# Mutating a minibinder against mRNA interferase EndoA

A tryptophan sits in a loop of mRNA interferase EndoA, with a phenylalanine right beside it. Together they offer a binder an aromatic patch, near a helical stretch that mixes greasy and charged side chains.

The target sequence: MDDKAKKLARWFCVKMYLQEKHENNNFRNWFTVRGDIYTCHFGENIGDEKCGIGRPVLIVSADNINRKSGNVIVVTLSKNIKWEDPITKRKLKYDTHYVLKKSKYPQLAFDSAVQCEDIRVVSKARLGQYICSVDLATDMKQIKKRLKSALQL

The starting design, an 84-residue minibinder: NPPGRVYESDEERIRVERNYEWLNEFEERVGKKFEIMLEMIDNKQYSELVDYIKYLIKHADEFPFSDKLVKQLKEFLEFVKELQ

Co-folded model of the target and the binder:
């Protein structure tokens, strides 16, 4: 009960913030770029949908969408990297995941798995703090492969 | 504030830089107040939160907050009162 009431109060608060942010800006004019990582506010959602506030996401939509739409397409990042064998750590458990190393991206709080199966359209208003941008020539090419795998393209 | 962008024009660059400057200003003016409220919620400081919401409503013109946000803050105030 108390935990549920606290979560609802948090979401009420975040929703008011996001609505005010939206009211004070035309997010169609916001420049977002494929490969950018932001915090994102998902709030309370249904079932296995991602929930929570300030979760890191990677923008994977095409740049013509990113320049002109009020929405973007994202995938989530997780600090909980799943290995096929956690001792050797040679191969990820899921072929739709890709690891971004904190040594390469020091703005990340942790080594992070990009979860390319966890695709969501979000309003740009849900995006909070810019974290960093993924190297388009290397890591983003690998992420593209995982997106194709997740969608059987 | 993403660095090192390649823009299609100077007009796009200026617009984008203005938008990030606006976002930073918005976070200072509005966002920090919401961080304070979220911290009070996380610590279950609902009595303090009630007082802070009343303060925000009273001074909303100074920030400023939109009329819609003020209405929502009044609704939130009544919700939080029931948590005390």
């Amino acid at each position: 009960m108390d935990d549920k009431a606290k979560k609802l109060a948090r979401w009420f608060c975040v929703k008011m913030y996001l609505q005010e942010k939206h009211e004070n800006n035309n997010f169609r004019n916001w420049f977002t770029v494929r490969g950018d990582i932001y915090t994102c506010h998902f709030g309370e959602n249904i079932g296995d949908e991602k929930c929570g506030i300030g979760r890191p996401v990677l923008i994977v939509s095409a740049d013509n969408i990113n320049r002109k739409s009020g929405n973007v397409i994202v995938v989530t990042l997780s600090k909980n990297i799943k290995w096929e064998d956690p001792i050797t750590k040679r191969k990820l458990k899921y072929d739709t995941h890709y690891v971004l190393k904190k040594s390469k991206y020091p703005q990340l709080a942790f080594d992070s798995a990009v979860q390319c199966e966890d695709i969501r359209v979000v309003s740009k208003a849900r995006l909070g703090q810019y974290i960093c941008s993924v190297d388009l020539a290397t890591d983003m090419k690998q992420i593209k492969k995982r997106l194709k795998s997740a969608l059987q393209l | 504030n993403p660095p090192g962008r390649v823009y299609e024009s100077d007009e796009e660059r200026i617009r984008v830089e203005r938008n990030y400057e606006w976002l930073n200003e918005f976070e200072e003016r509005v966002g920090k107040k919401f961080e304070i409220m979220l911290e009070m919620i996380d610590n279950k400081q609902y009595s303090e939160l009630v007082d802070y919401i009343k303060y925000l409503i009273k001074h909303a013109d100074e920030f400023p907050f939109s009329d819609k946000l003020v209405k929502q803050l009044k609704e939130f105030l009544e919700f939080v009162k029931e948590l005390q």

Nothing was measured in a lab: the structures were computed, and every effect was judged from the predicted interface.

At the start, the binder's first helix ran from that aromatic pair, the target's W30 and F31, to the target's C13, M16 and Y17. Its third helix lay against the target's A9, F12 and M16. Each variant below was made from the best design so far and compared with it, and every mutation is in the binder.

## R5D, L38N and D42Y

With R5D, L38N and D42Y, the design was expected to bind about as well as before, so the start stayed in place. The binder's opening loop lost its salt bridge from R5 to target D36. In the first helix, N38 only grazed the target's R10 and C13, where leucine had nestled, and Y42 kept a backbone hydrogen bond to target K6 but lost the salt bridge to R10. The contacts don't explain why these losses cost so little.

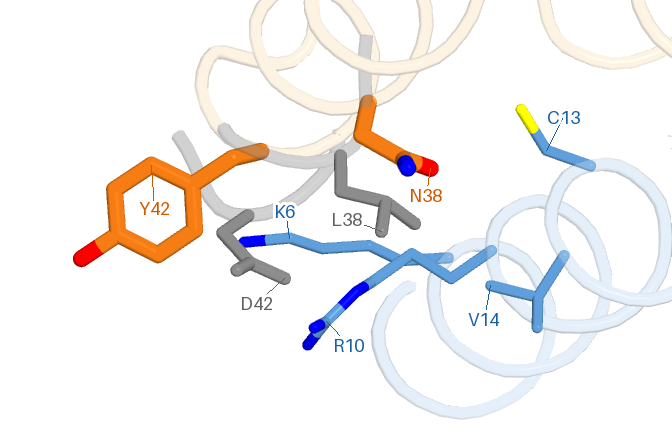
L38N and D42Y beside target K6, R10, C13 and V14, with old side chains gray, new ones orange and target residues blue. Dashes in these pictures mark polar contacts in a single prediction; the text goes by what most predictions agree on, which may be fewer bonds.

## E8V, P64R and F79L

E8V, P64R and F79L also left predicted binding about level, and were not kept. Valine removed a loop salt bridge to target R67, while loop position 64 stayed at the fringe of target E20. In the third helix, L79 hardly reached the target's A9 and F12, which phenylalanine had covered. These contacts seemed dispensable in the starting design.

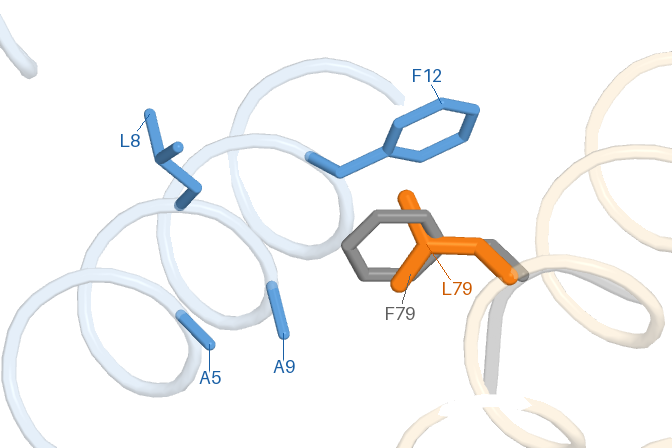
F79L with target A5, L8, A9 and F12.

## N19F and L23N

The variant carrying N19F and L23N was expected to be a stronger binder, and became the best design so far. Both original first-helix residues had leaned on target W30. The new phenylalanine kept that contact and extended to the target's N25 and F27, while N23 hydrogen-bonded to target K21. A ring plausibly suited the aromatic loop and an amide the lysine, though the credit can't be divided.

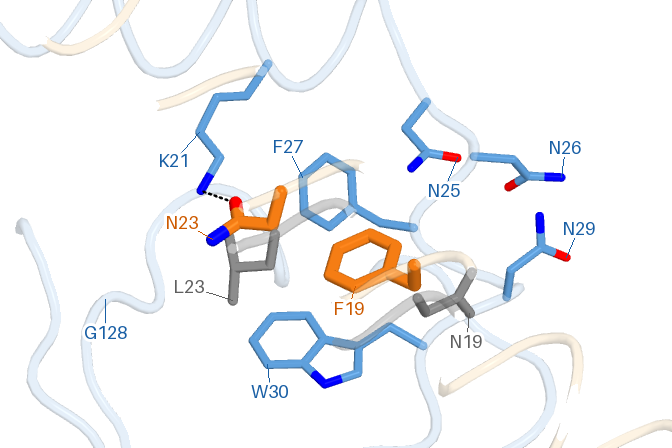
N19F and L23N near target K21, N25, F27 and W30.

## Y7N, Y20K and F79P

A weaker binder was expected from Y7N, Y20K and F79P, so they were dropped. The binder's Y7 had rested on target F31, Y20 had touched and hydrogen-bonded to target W30, and F79 had covered the target's L8, A9 and F12. None of the replacements held a steady contact. Proline, which lacks a backbone NH, may also have strained the third helix.

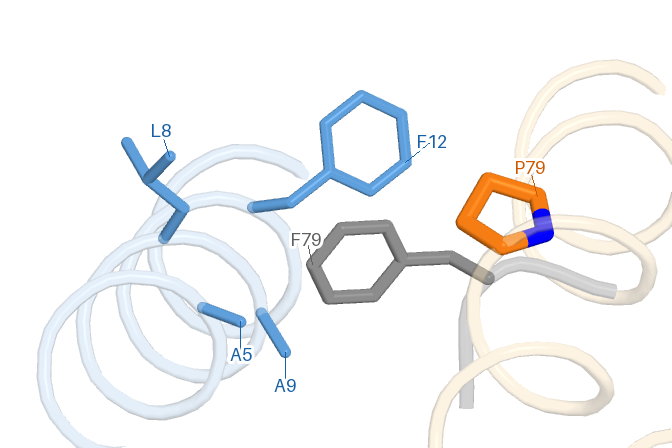
F79P with target A5, L8, A9 and F12.

## F26D and F76V

F26D with F76V was expected to give a much weaker binder, and was discarded. F26 had spread across the target's Y17, E20, K21 and N24; aspartate offered just a hydrogen bond to target N25. In the third helix, the smaller V76 kept the target's F12 and M16 but lost A9 and C13. The binder also shifted position, perhaps because both of these broad supports had gone.

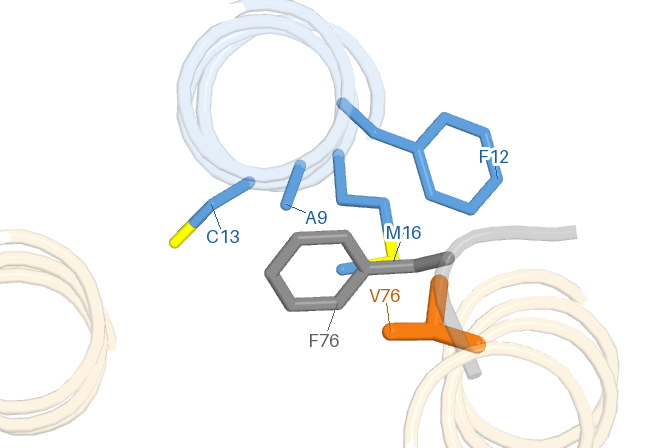
F76V against target A9, F12, C13 and M16.

## R15N, Y20R and W22F

Together, R15N, Y20R and W22F were expected to make a stronger binder, and all were carried forward. Along the first helix, position 15 moved from target N29 to F31, and F22 kept the tryptophan's contacts with the target's K21, N24 and N25, minus a hydrogen bond.

Position 20 left target W30 for a new site, where arginine formed a salt bridge with target D36, lay against Y130 and hydrogen-bonded to S133. Its long, flat-tipped side chain appeared well matched to those partners, although it was not tested alone.

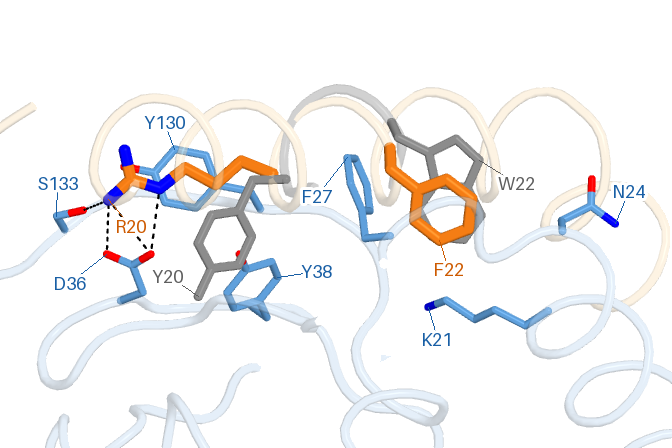
W22F and Y20R near target K21, N24, D36, Y130 and S133, with the old binder laid onto the new pose.

## P2E and Y46H

Predicted binding hardly moved with P2E and Y46H, and neither was adopted. Near the binder's N-terminus, proline had touched target S133, which glutamate only skimmed. Position 46, in the second helix, traded a faint contact with target K6 for one with M1. Both positions looked peripheral.

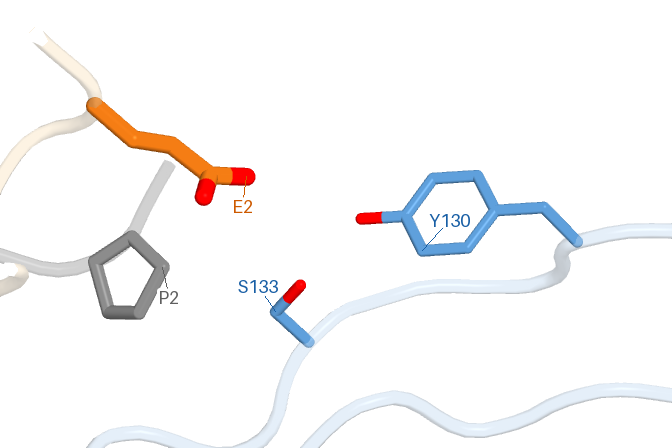
P2E near target Y130 and S133, with the old binder laid onto the new pose.

## F22I and E27L

The F22I and E27L variant was expected to be a far weaker binder and was set aside. Isoleucine touched target W30 instead of K21, N24 and N25. The binder's E27 had hydrogen-bonded to the target's Y17 and H41 while lying against G128 and Q129; leucine, with no polar tip, scarcely reached Y17. Either the lost ring or the lost polarity could have been responsible.

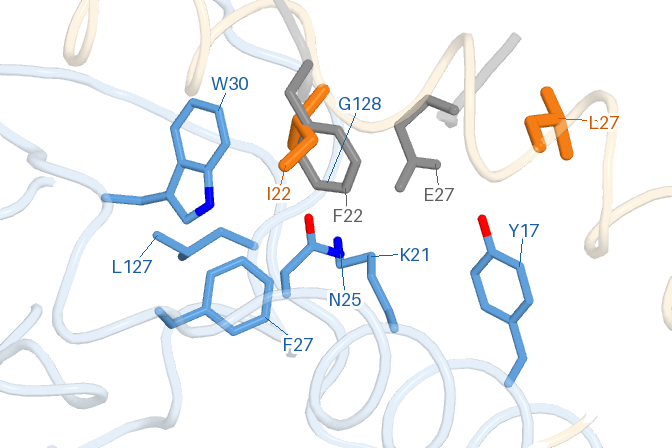
F22I and E27L among target Y17, K21, N25, W30 and G128.

## F19A and R29W

F19A and R29W likewise gave what was expected to be a much weaker binder, and were not kept. By now the binder's F19 sat among the target's W30, F31, T32, Y38 and L127, and alanine reached only W30. Emptying that largely hydrophobic pocket was a likely cause, but W29, farther along the helix, also gave up arginine's hydrogen bond to target N24.

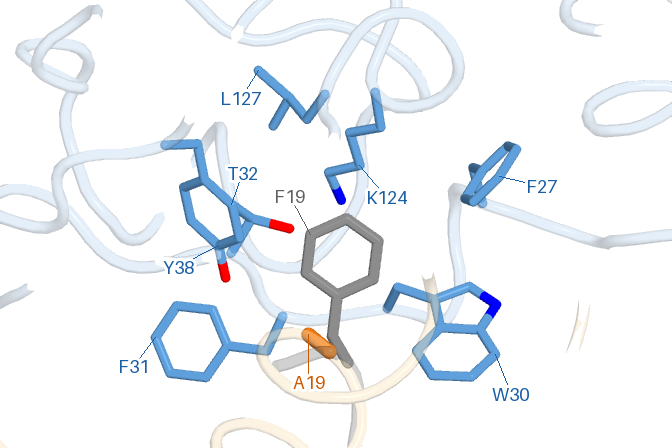
F19A with target W30, F31, T32, Y38 and L127.

## N23D and K44Y

Combining N23D with K44Y was expected to weaken binding sharply, so the best design so far stood. Aspartate might seem a natural partner for target K21, yet it lost asparagine's hydrogen bond there, along with contacts to the target's Y38 and G128. A charge may have been hard to accommodate in that spot. Y44, in a loop, hydrogen-bonded to target D3 and leaned on K6, which lysine had only brushed.

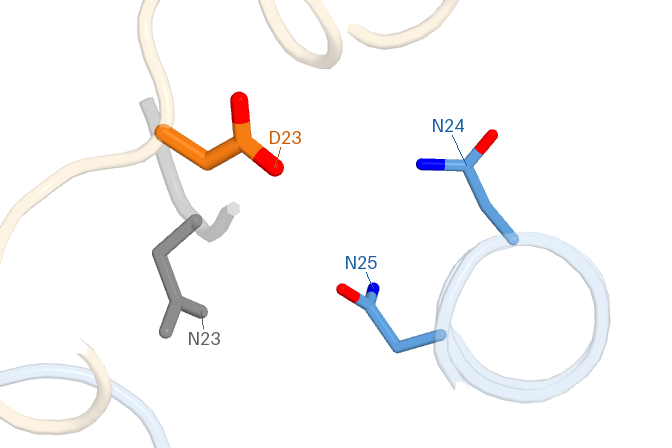
N23D near target N24 and N25, with the old binder laid onto the new pose.

## S66E and K68E

With S66E and K68E, the expectation was a binder of similar strength, and the pair was left behind. In the loop before the third helix, E66 lost serine's side-chain hydrogen bond to target E20 but preserved the backbone one. E68 lost lysine's salt bridge to target E23 and its contact with Q19, which apparently contributed little.

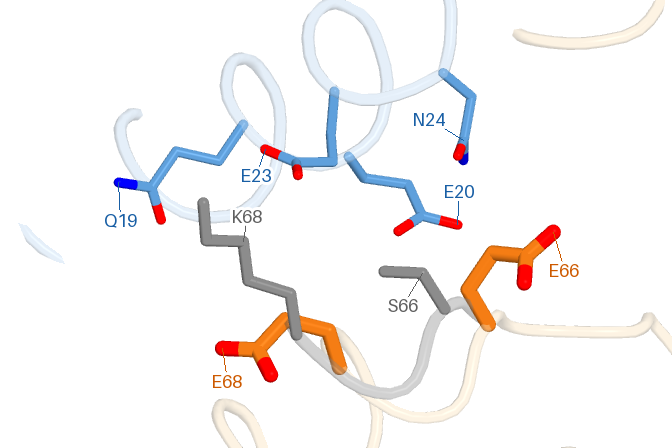
S66E and K68E beside target Q19, E20 and E23.

## E27H and E35H

E27H and E35H made no clear difference to predicted binding and were not retained. H27 touched target Q129 but lacked glutamate's hydrogen bonds to Y17 and H41. Two turns along, H35 turned a marginal contact into a hydrogen bond with the backbone of target G52. Either the gain offset the loss, or E27's bonds were not essential.

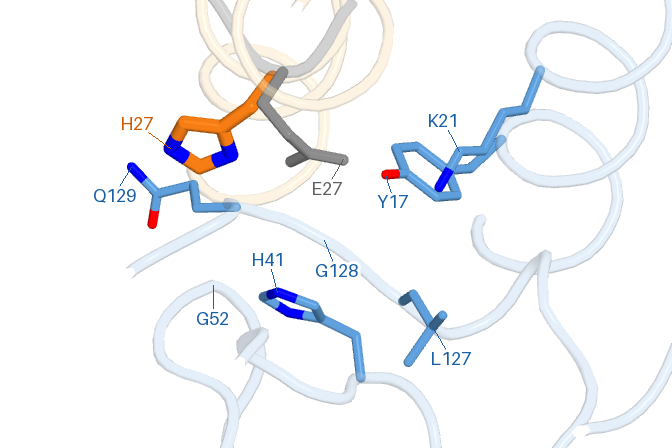
E27H near target Y17, H41, G128 and Q129.

## F26L and L69F

A much weaker binder was expected after F26L and L69F, which were discarded. Leucine held on to target K21 but lost Y17, E20 and N24. In the third helix, F69 met the same target residues as its predecessor, M16 and E20. As with F26D, the result suggested that position 26 needed a broad ring, although crowding from F69 could not be excluded.

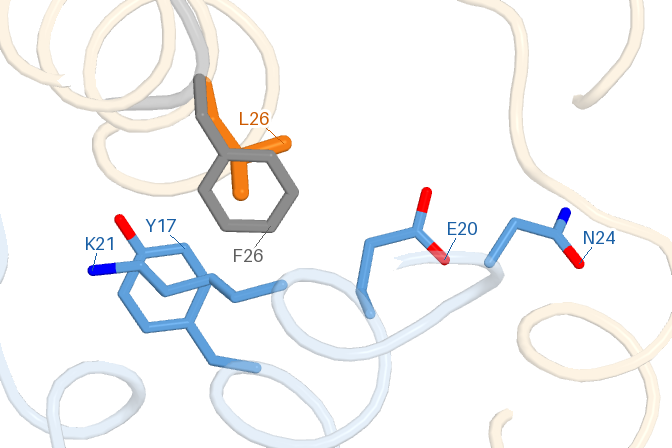
F26L against target Y17, E20, K21 and N24.

## P3N and E12D

P3N and E12D were expected to produce a stronger binder, which became the best design so far. Proline in the opening loop had only brushed target D135. Asparagine settled against target S133 and formed a backbone-to-backbone hydrogen bond with L136, possibly helped by the NH that proline lacks. In the first helix, the shorter D12 kept the salt bridge to target R67 and added contact with F31. Either mutation could have supplied the gain.

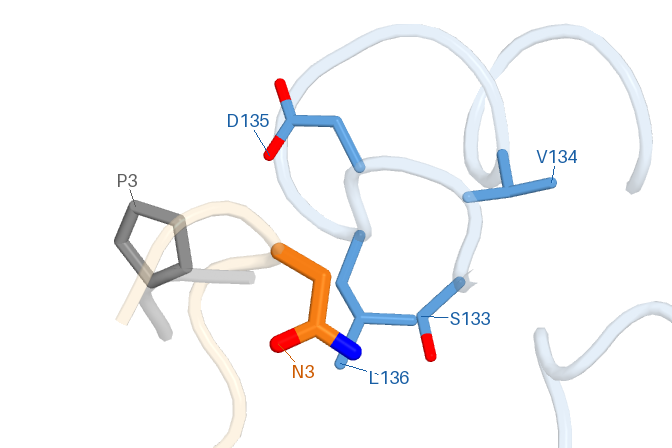
P3N alongside target S133, V134, D135 and L136.

## R20M and F79W

The variant with R20M and F79W was expected to be a far weaker binder and went no further. Methionine still lay against target Y130, but could make neither arginine's salt bridge to D36 nor its hydrogen bond to S133. The binder's R5 took over those partners, while its N3 lost the bond to target L136. W79 added target A5 to its contacts with L8 and A9, though its bulk may have carried a cost.

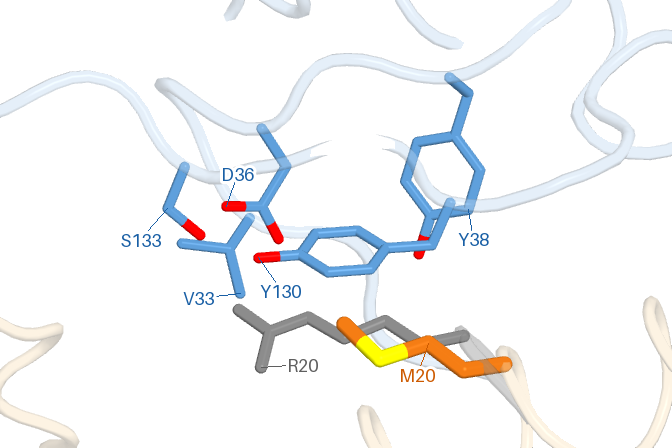
R20M with target D36, Y130 and S133.

## R20K, N23K and Y46R

R20K, N23K and Y46R were also expected to yield a much weaker binder, and were dropped. Despite its positive charge, K20 made no steady contact, suggesting that arginine's reach and shape mattered. K23 hydrogen-bonded to the target's backbone at L127 and G128, but put a like charge near target K21, formerly asparagine's partner. R46 touched target M1, having only grazed D2 and K6 as tyrosine.

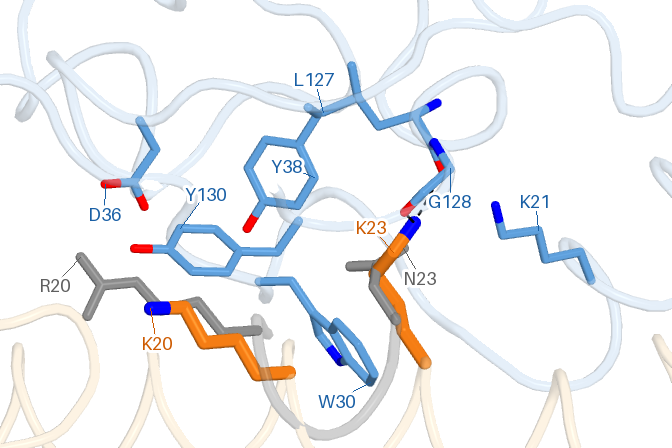
N23K and R20K near target K21, D36, L127, G128 and Y130.

## F22M, E27D and F79H

With F22M, E27D and F79H, the design was expected to be a weaker binder, so nothing was kept. Methionine touched only target N25, where the ring had met K21, F27 and W30. The shorter D27 kept the hydrogen bond to target Y17 but exchanged the one to H41 for the backbone of Q129. H79 moved from the target's L8 and A9 to F12. Losing the ring at 22 may have hurt, as with F22I.

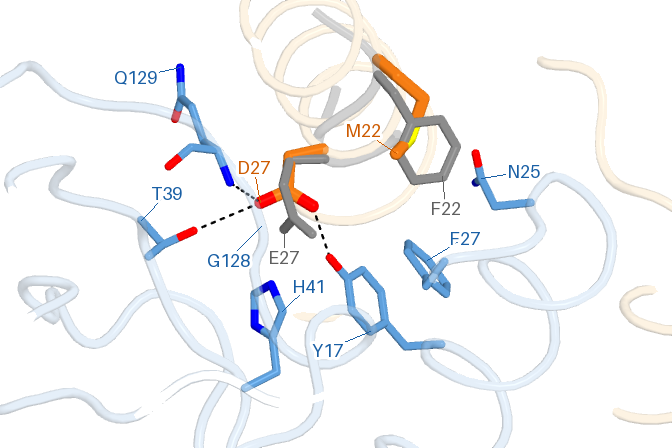
E27D and F22M near target Y17, N25, F27, H41 and Q129.

## E35R and S66Y

Predicted binding fell steeply with E35R and S66Y, and both were abandoned. Arginine touched target I53, just as glutamate had. Y66 lost serine's side-chain and backbone hydrogen bonds to target E20, and the binder's L69 slipped off target M16. Since the tolerated S66E had preserved the backbone bond, that bond may have mattered, though the charge reversal at 35 remained a suspect.

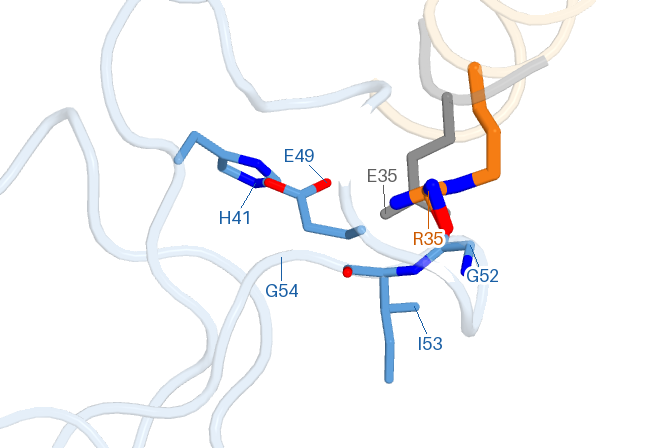
E35R near target H41, E49, G52 and I53.

## V16Y, N24D and F79Y

V16Y, N24D and F79Y added up to what was expected to be a far weaker binder, and were not adopted. Y16 gained a hydrogen bond to target D36 but lost valine's contact with F31. D24 lost asparagine's hydrogen bond to the backbone of target Y130, perhaps because aspartate has no side-chain donor. Y79 hydrogen-bonded to the backbone of target A5 and left L8. The new bonds evidently did not make up for the losses.

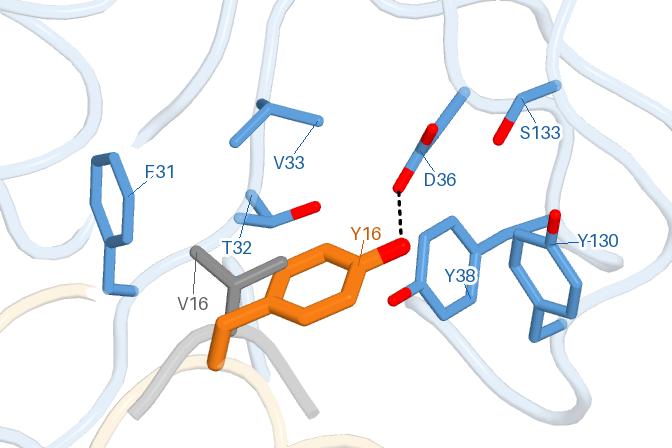
V16Y with target F31, V33 and D36.

## What EndoA wants from a binder

The best design overall carried P3N, E12D, R15N, N19F, Y20R, W22F and L23N. It had a confidently predicted interface and was expected to be a much stronger binder than the start.

Its sequence: NPNGRVYESDEDRINVERFREFNNEFEERVGKKFEIMLEMIDNKQYSELVDYIKYLIKHADEFPFSDKLVKQLKEFLEFVKELQ

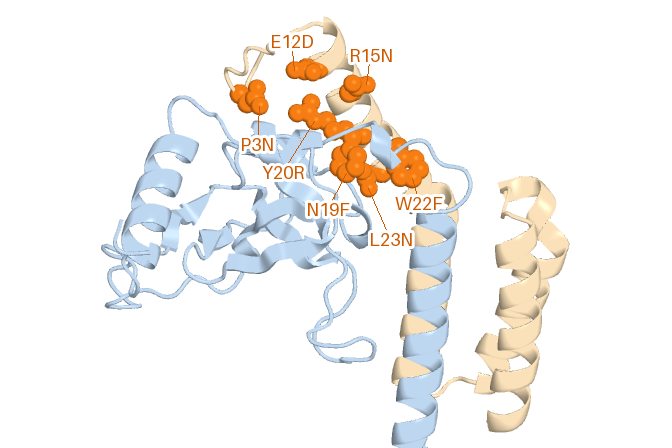
The final complex, with the target pale blue, the binder pale orange and side chains that differ from the start as orange spheres.

Because mutations came in groups, the lessons for single positions are inferences. The predictions favored phenylalanines along the binder's first helix: F19 in the pocket around target W30 and Y38, F22 against target K21, F27 and W30, and F26 across target Y17, E20 and K21. On the target's helical stretch around M16, the binder's F34 and L73 (never varied) and F76 supplied further hydrophobic contact.

Among polar residues, the predictions favored arginine at binder position 20 for target D36 and S133, and neutral asparagines at 23 and 24 for target K21 and the Y130 backbone. They also favored N3, paired with the backbone of target L136, together with D12 facing target R67. Position 27 did well with glutamate or, alongside H35, histidine, and position 66 with residues that preserved the backbone bond to target E20.

The predictions argued against shrinking or removing the rings at binder positions 19, 22, 26 and 76, placing either charge at 23, swapping R20 for lysine or methionine, and putting tyrosine at 66. No replacement for F79 appeared in an improved variant. Outlying positions such as 2, 64 and 68 looked more forgiving.